# A helical minibinder against a DUF3052 protein

We began with a 68-residue minibinder that rested its second and third helices against a DUF3052 domain-containing protein from Clostridium.

The target sequence: MESTVYKKMRLKEGTSGVYLYAPEAYIDMAAEQDFVNFSEKDKYGFVHLFISSKKDYEDRIDEAISKLEDGGALWISYPKSDRKNKYDVNRDILFALTPEKDYIACSSVALDEIWAAMRFKKI

The starting binder: NNELSEEEYKELIEELKKLMEEYIERFPDVPKEIFEFLLESVENGEMSAKRFFEILKKIEKAAERKQQ

Predicted starting complex, target first:
């Protein structure tokens, strides 16, 4: 997983960020770059939530939103289903879930072969 | 109901595009990128027309709450 994903996400250099429930590969990549500033704060310009199920979304989404600055970038990553791994969350399901929190999907990128990421904006 | 002809699919996409344009005019405070991504998702086969309408209705309800 390459730190160039933050440029694909169109983040500004020096953006304050936090990742939540991220896989080890993401944590290792995040530690090896300084494009995004992951220093601890109360609120962040970039919140990157990882989920592996619909239950994870339900359990974690309010925490993610609570850490987001007004006008900040909310990103949610979920694993892509394949022949061996079927997940009860995907692009379509996430598109349908977030409107209850007044967030609507507006772009997507791939992080790697396992993880997709979608950006959400508050309306 | 299983498969649309190429012409029928093209007509569906044009209808969805017109509806999206109406929503952009009705809800100028909603980021245009939301509507554009929604249509792109249908065009790319990543979203059904049924889901498109469901999402538009959810956008409408959320936007109307803020206009009050």
């Amino acid at each position: 997983m390459e730190s160039t994903v933050y440029k694909k996400m169109r983040l500004k250099e020096g953006t304050s960020g936090v990742y939540l429930y991220a896989p080890e590969a993401y944590i290792d990549m995040a530690a090896e770059q300084d494009f995004v500033n992951f220093s601890e704060k109360d609120k962040y310009g970039f919140v990157h939530l990882f989920i592996s199920s619909k239950k994870d979304y339900e359990d974690r989404i309010d925490e993610a939103i609570s850490k987001l600055e007004d006008g900040g970038a909310l990103w949610i990553s979920y694993p892509k289903s394949d022949r061996k791994n079927k997940y009860d969350v995907n692009r379509d399901i996430l598109f349908a879930l977030t409107p209850e929190k007044d967030y609507i999907a507006c772009s997507s990128v791939a992080l790697d072969e396992i993880w997709a990421a979608m950006r959400f904006k508050k309306i | 109901n299983n498969e649309l002809s190429e012409e029928e699919y093209k007509e569906l996409i044009e209808e969805l595009k017109k509806l999206m344009e109406e929503y952009i005019e009705r809800f100028p405070d909603v980021p245009k990128e939301i509507f554009e991504f929604l249509l792109e998702s249908v065009e790319n086969g990543e979203m059904s027309a049924k889901r498109f309408f469901e999402i538009l209705k959810k956008i409408e309800k959320a936007a109307e709450r803020k206009q009050q």

Every structure and binding outcome here came from computation, not measurement.

The binder's Phe37, Leu38, Met47 and Ile55 gathered around Phe95 on a target helix, with Phe37 also reaching along a target strand. Binder Ile34 and Ile59 met target Ile104. Salt bridges joined the binder's Glu33, Glu46, Arg51 and Arg65 to the target's Lys121, Arg91, Asp92 and Asp102, respectively. Each variant was compared with the baseline, meaning the best design up to that point.

## M47F and R51Q

Together, M47F and R51Q made the binder less sticky in the prediction. The loop's new phenylalanine touched target Asp92 as well as Phe95, while Gln51 offered Asp92 a hydrogen bond in place of a salt bridge. Binder Leu38 also lost touch with Phe95. Either the lost charge or the disturbed packing could have been responsible, and neither mutation was kept.

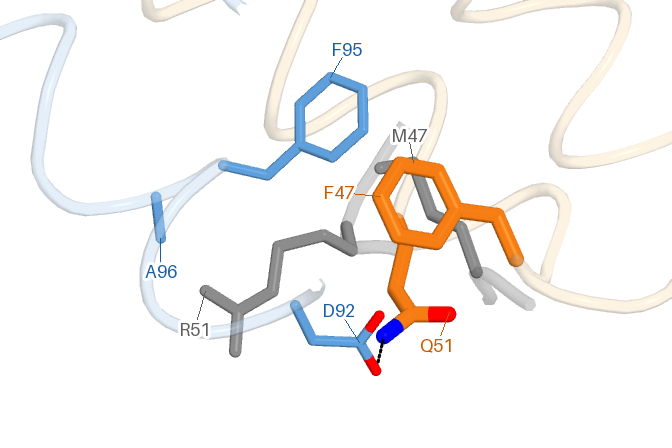
M47F and R51Q near target Asp92, Phe95 and Ala96, with old side chains gray, new ones orange and target residues blue. These views use one predicted model apiece and draw its polar contacts as dashes; only those that persist from model to model count as bonds in the text.

## M47R and R65M

With M47R and R65M, the result was a large loss of predicted binding. Met47 had rested on target Phe95 and Arg65 had paired with target Asp102, but the variant could not be placed reliably. Adding charge at a greasy contact and removing it from a salt bridge were both plausible causes.

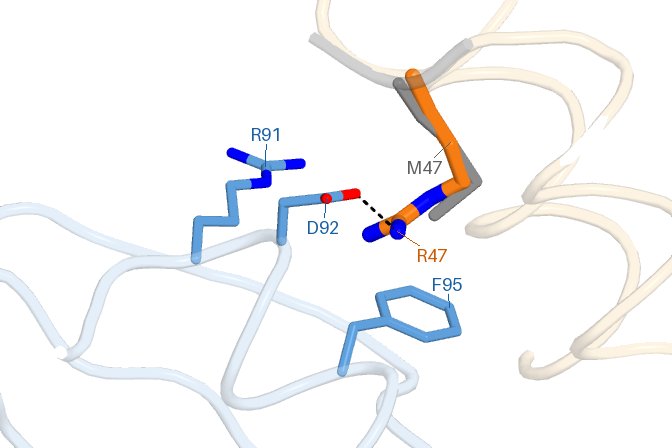
M47R beside target Arg91, Asp92 and Phe95.

## L38H

Once the binder acquired L38H, the modelled complex was less stable. Histidine in helix 2 preserved leucine's contact with target Phe95 and added Ala105. Touching more was no advantage, perhaps because a polar ring suited this hydrophobic spot poorly.

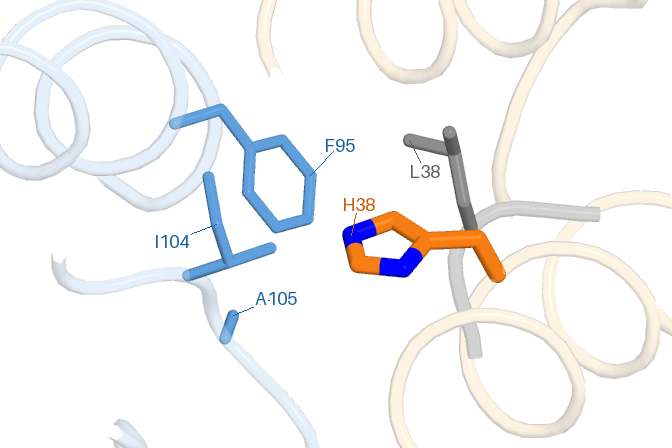
L38H with target Phe95, Ile104 and Ala105.

## P31R and K66R

Set against the baseline, the P31R and K66R variant showed far inferior predicted binding. Loop residue Pro31 had leaned on target Lys121, and Lys66 had held target Ile123 through packing and a backbone hydrogen bond. No convincing arrangement remained. Arg31 may have repelled Lys121, though its effect was not isolated.

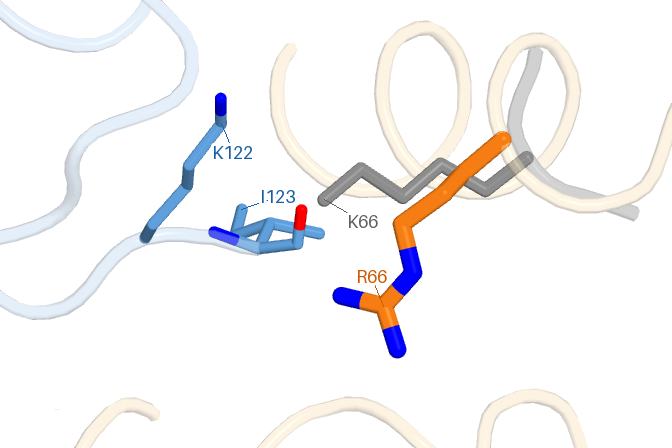
K66R near target Lys122 and Ile123.

## L38E and I55M

The L38E and I55M variant was computed to be a far worse binder than the baseline. Both original side chains had touched target Phe95, and their replacements left the binding position uncertain. Burying a glutamate is generally costly, but methionine may also have contributed.

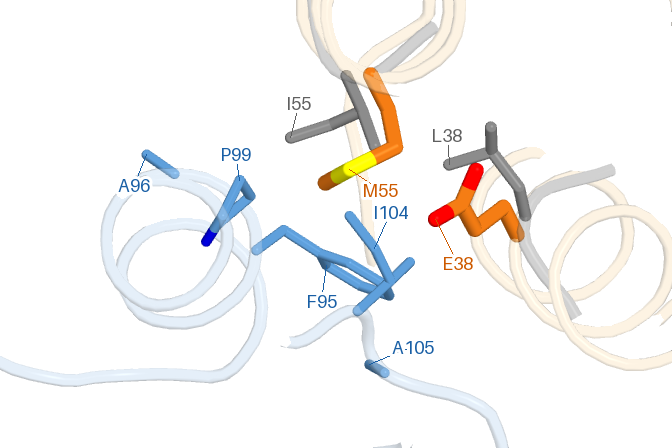
L38E and I55M among target Phe95, Ala96, Pro99, Ile104 and Ala105.

## S41N

S41N left the binder's predicted grip about the same. Like serine, asparagine in helix 2 hydrogen-bonded to target Arg91, and it also reached Phe95. A somewhat larger neutral side chain seemed acceptable, but the starting design remained the baseline.

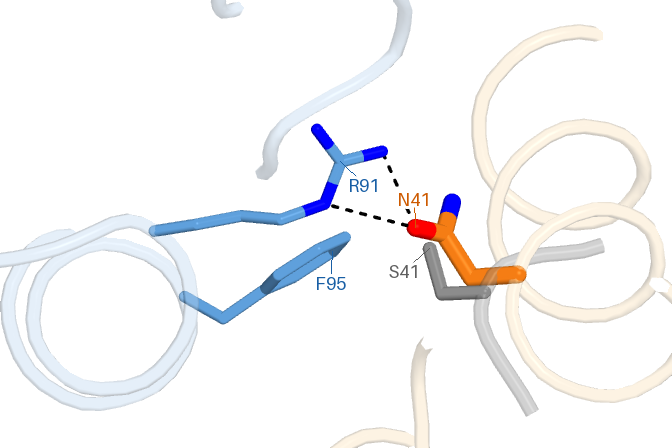
S41N beside target Arg91 and Phe95.

## Y9L and D29F

Taking on Y9L and D29F improved predicted binding, and both entered the baseline. Neither position 9 in helix 1 nor position 29 in a loop made steady contact with the target, before or after. Elsewhere, binder Lys58 traded its hydrogen bond to the backbone of target Ala96 for packing against that residue. The contacts did not explain the gain, and neither mutation could be credited alone.

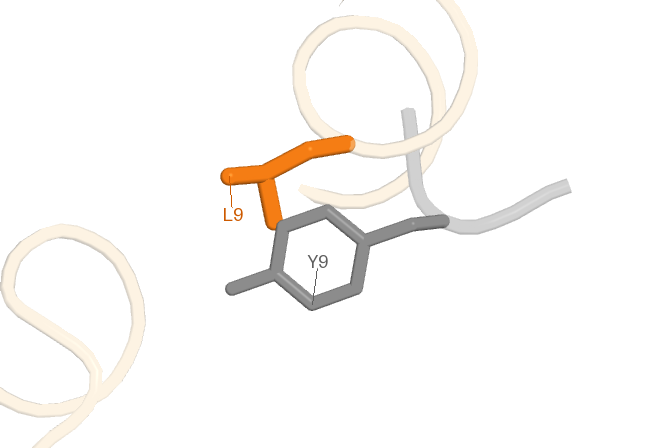
Y9L, with no target residue near enough to draw.

## R65Y and K66M

With R65Y and K66M, the complex was predicted to be far less stable. In helix 3, Arg65 had formed a salt bridge with target Asp102, and Lys66 had lain against target Ile123. The variant had no dependable fit, possibly because it lost that bridge, although the mutations were not separated.

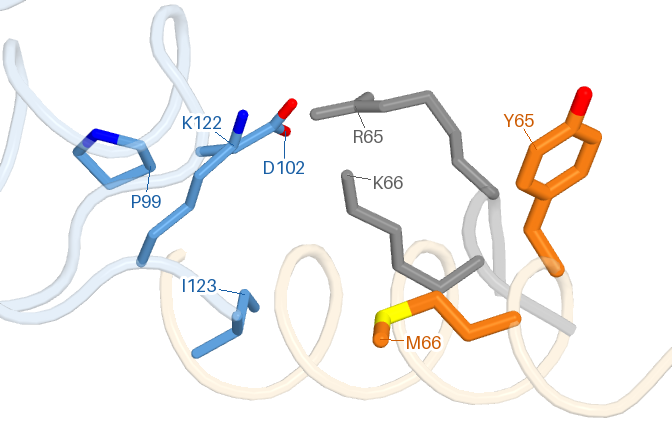
R65Y and K66M near target Pro99, Asp102, Lys122 and Ile123.

## S41D

Compared with the baseline, S41D gave far inferior computed binding. Serine's hydrogen bond to target Arg91 became a salt bridge, which might sound attractive. However, binder Glu46 lost both its bridge and its packing with that same arginine, and binder Ile55 lost target Ala96. The new carboxylate apparently displaced an existing partner.

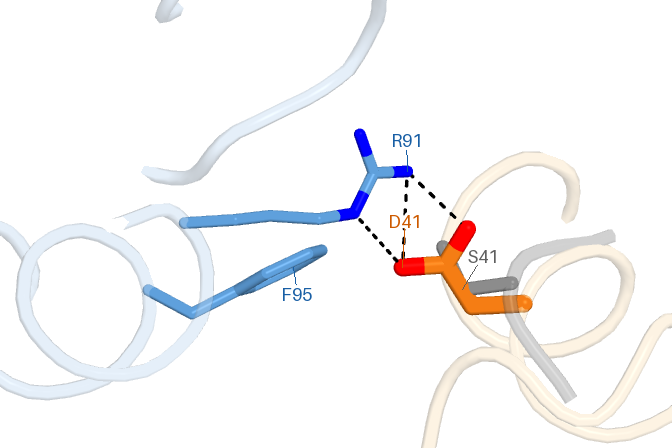
S41D with target Arg91 and Phe95.

## P31E and E46Q

The P31E and E46Q variant was predicted to bind about as well as the baseline, and was not kept. Glu31 retained proline's packing against target Lys121 and added a salt bridge. Gln46 still touched target Arg91 but gave up its bridge. The two loop changes may have cancelled out.

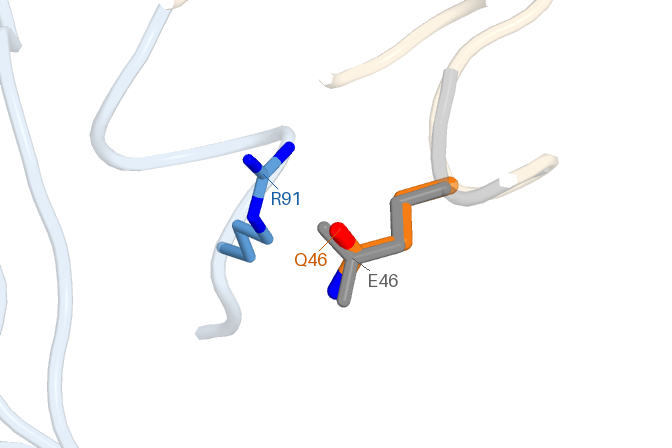
E46Q beside target Arg91.

## F37V

F37V rendered the modelled binder far less sticky. From helix 2, phenylalanine had spanned target Phe95 and the strand from Ala105 to Ser108. With valine, no trustworthy complex emerged, presumably because a short, branched side chain could not cover that surface.

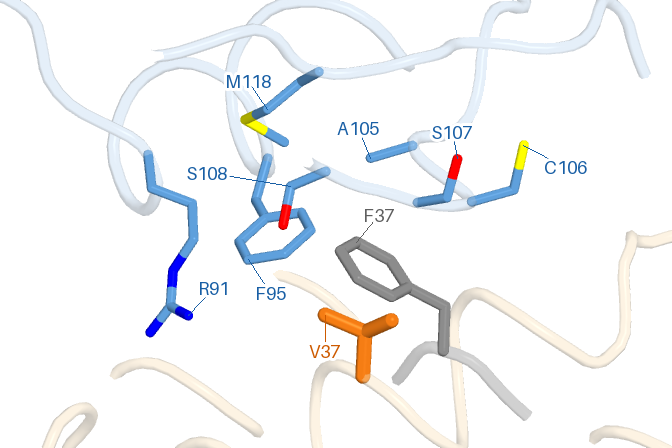
F37V amid target Arg91, Phe95, Ala105 to Ser108, and Met118.

## I55L

The result of I55L was a loss of predicted binding. Isoleucine in helix 3 had touched target Phe95 and Ala96, whereas leucine kept only Phe95. Binder Lys58 also parted from Ala96. Since these side chains are isomers, the position of the branch probably mattered.

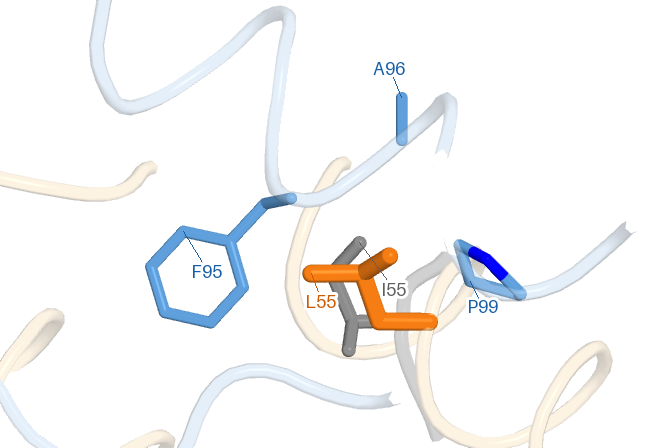
I55L near target Phe95, Ala96 and Pro99.

## E33D

After the binder acquired E33D, the computed complex was more stable, and this mutation joined Y9L and D29F in the baseline. Aspartate in helix 2 kept glutamate's packing and salt bridge with target Lys121. A shorter side chain may have sacrificed less freedom on pairing, but the contacts themselves offered no explanation.

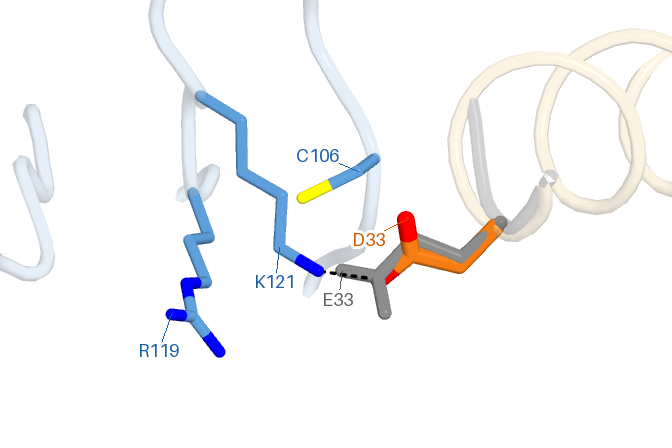
E33D with target Cys106, Arg119 and Lys121.

## I34F

Against this new baseline, predicted binding for I34F was far inferior. Isoleucine in helix 2 had nestled against target Ile104, while the variant found no well-defined placement. The ring was still hydrophobic, but probably too bulky for the space.

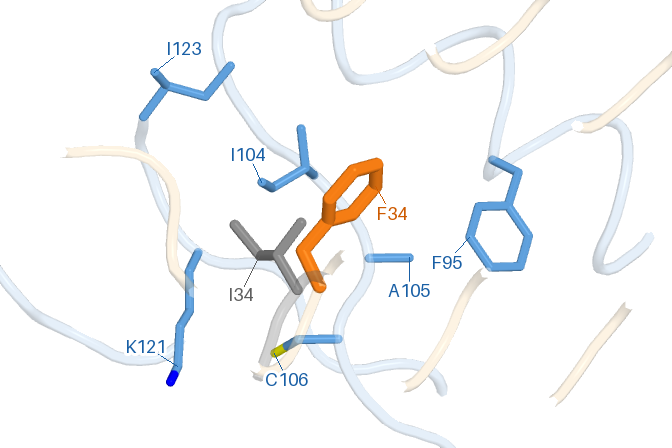
I34F among target Phe95, Ile104, Ala105, Cys106, Lys121 and Ile123.

## F37N and I55W

The F37N and I55W variant was a far worse binder in the prediction. Both positions had contacted target Phe95, and afterward the docking was too uncertain to interpret. Asparagine removed a broad aromatic surface, while tryptophan may have crowded the target helix. Either could have sufficed.

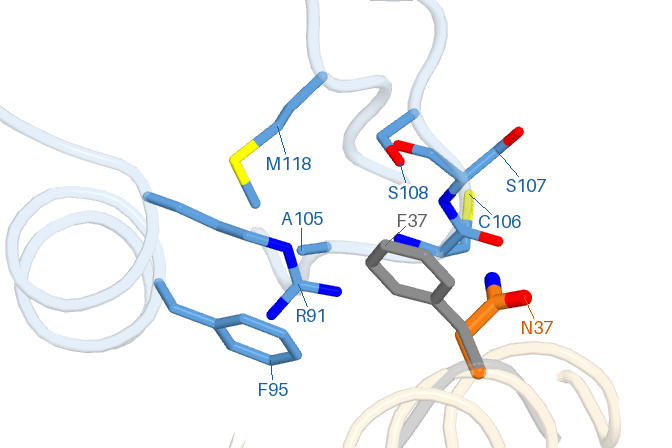
F37N laid onto the earlier design's pose, with target Arg91, Phe95, Ala105 to Ser108, and Met118.

## I24R

I24R made the binder about as sticky as before in the model, and was not carried forward. Neither isoleucine nor arginine at this helix 1 position steadily touched the target, which may explain why the added charge mattered so little.

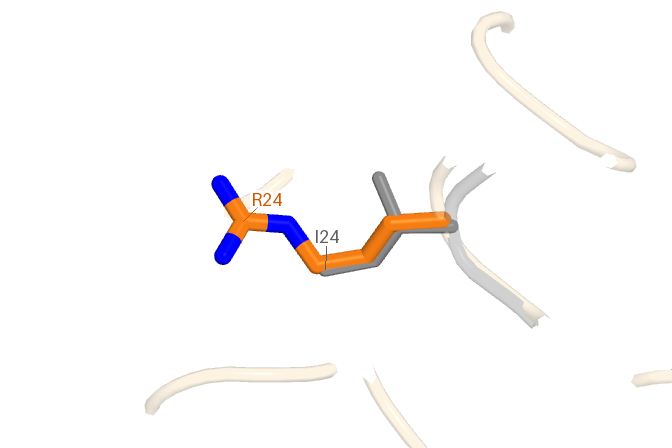
I24R, with no target residue within drawing distance.

## L38H on the updated baseline

Introducing L38H alongside Y9L, D29F and E33D brought a large loss of predicted binding. Histidine again kept target Phe95 and added Ala105, while binder Phe37 gained target Met118 and binder Ile59 gained target Ile123. In helix 3, however, Arg51 lost a hydrogen bond to the backbone of target Asp92, and Ile55 and Lys58 both left target Ala96. Accommodating the polar ring may have shifted that helix.

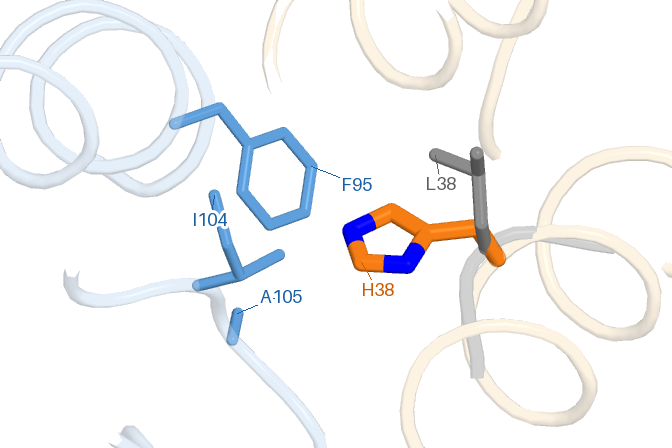
L38H beside target Phe95, Ile104 and Ala105.

## What this target wanted

The best design carried Y9L, D29F and E33D. It was predicted to bind better than the start, with a confidently modelled interface.

Its sequence: NNELSEEELKELIEELKKLMEEYIERFPFVPKDIFEFLLESVENGEMSAKRFFEILKKIEKAAERKQQ

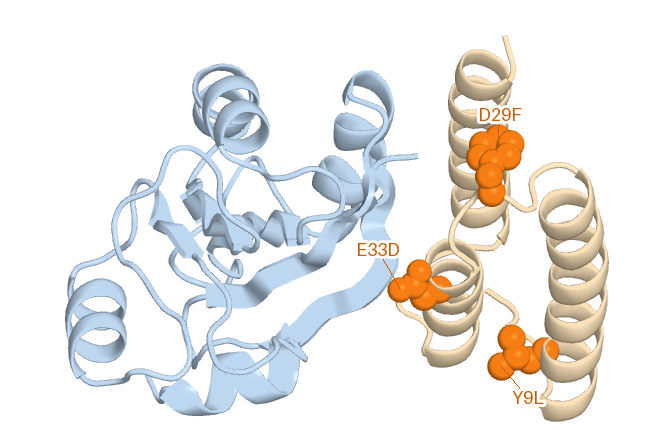
The final complex, with the target pale blue, the binder pale orange, and the Y9L, D29F and E33D side chains as orange spheres.

The predictions favored a closely fitted hydrophobic center over target Phe95 and the neighboring strand. On the binder, that meant a broad aromatic ring at 37, leucine at 38, and isoleucines at 34 and 55. Met47 also belonged to this patch, though it was never changed alone.

Around that center, they favored a short acid at binder position 33 facing target Lys121, and a neutral hydrogen-bonding residue at 41, leaving target Arg91 available to binder Glu46. Binder Arg65 against target Asp102 looked worth preserving, on the evidence of paired mutations only. Away from the interface, binder Leu9 and Phe29 helped as a pair, for reasons that remained unclear.

The changes to avoid, by these predictions, were shrinking the binder's Phe37, enlarging Ile34, rebranching Ile55, making position 38 polar, and putting an acid at 41. A new contact was no guarantee of improvement, especially when established ones were lost along the way.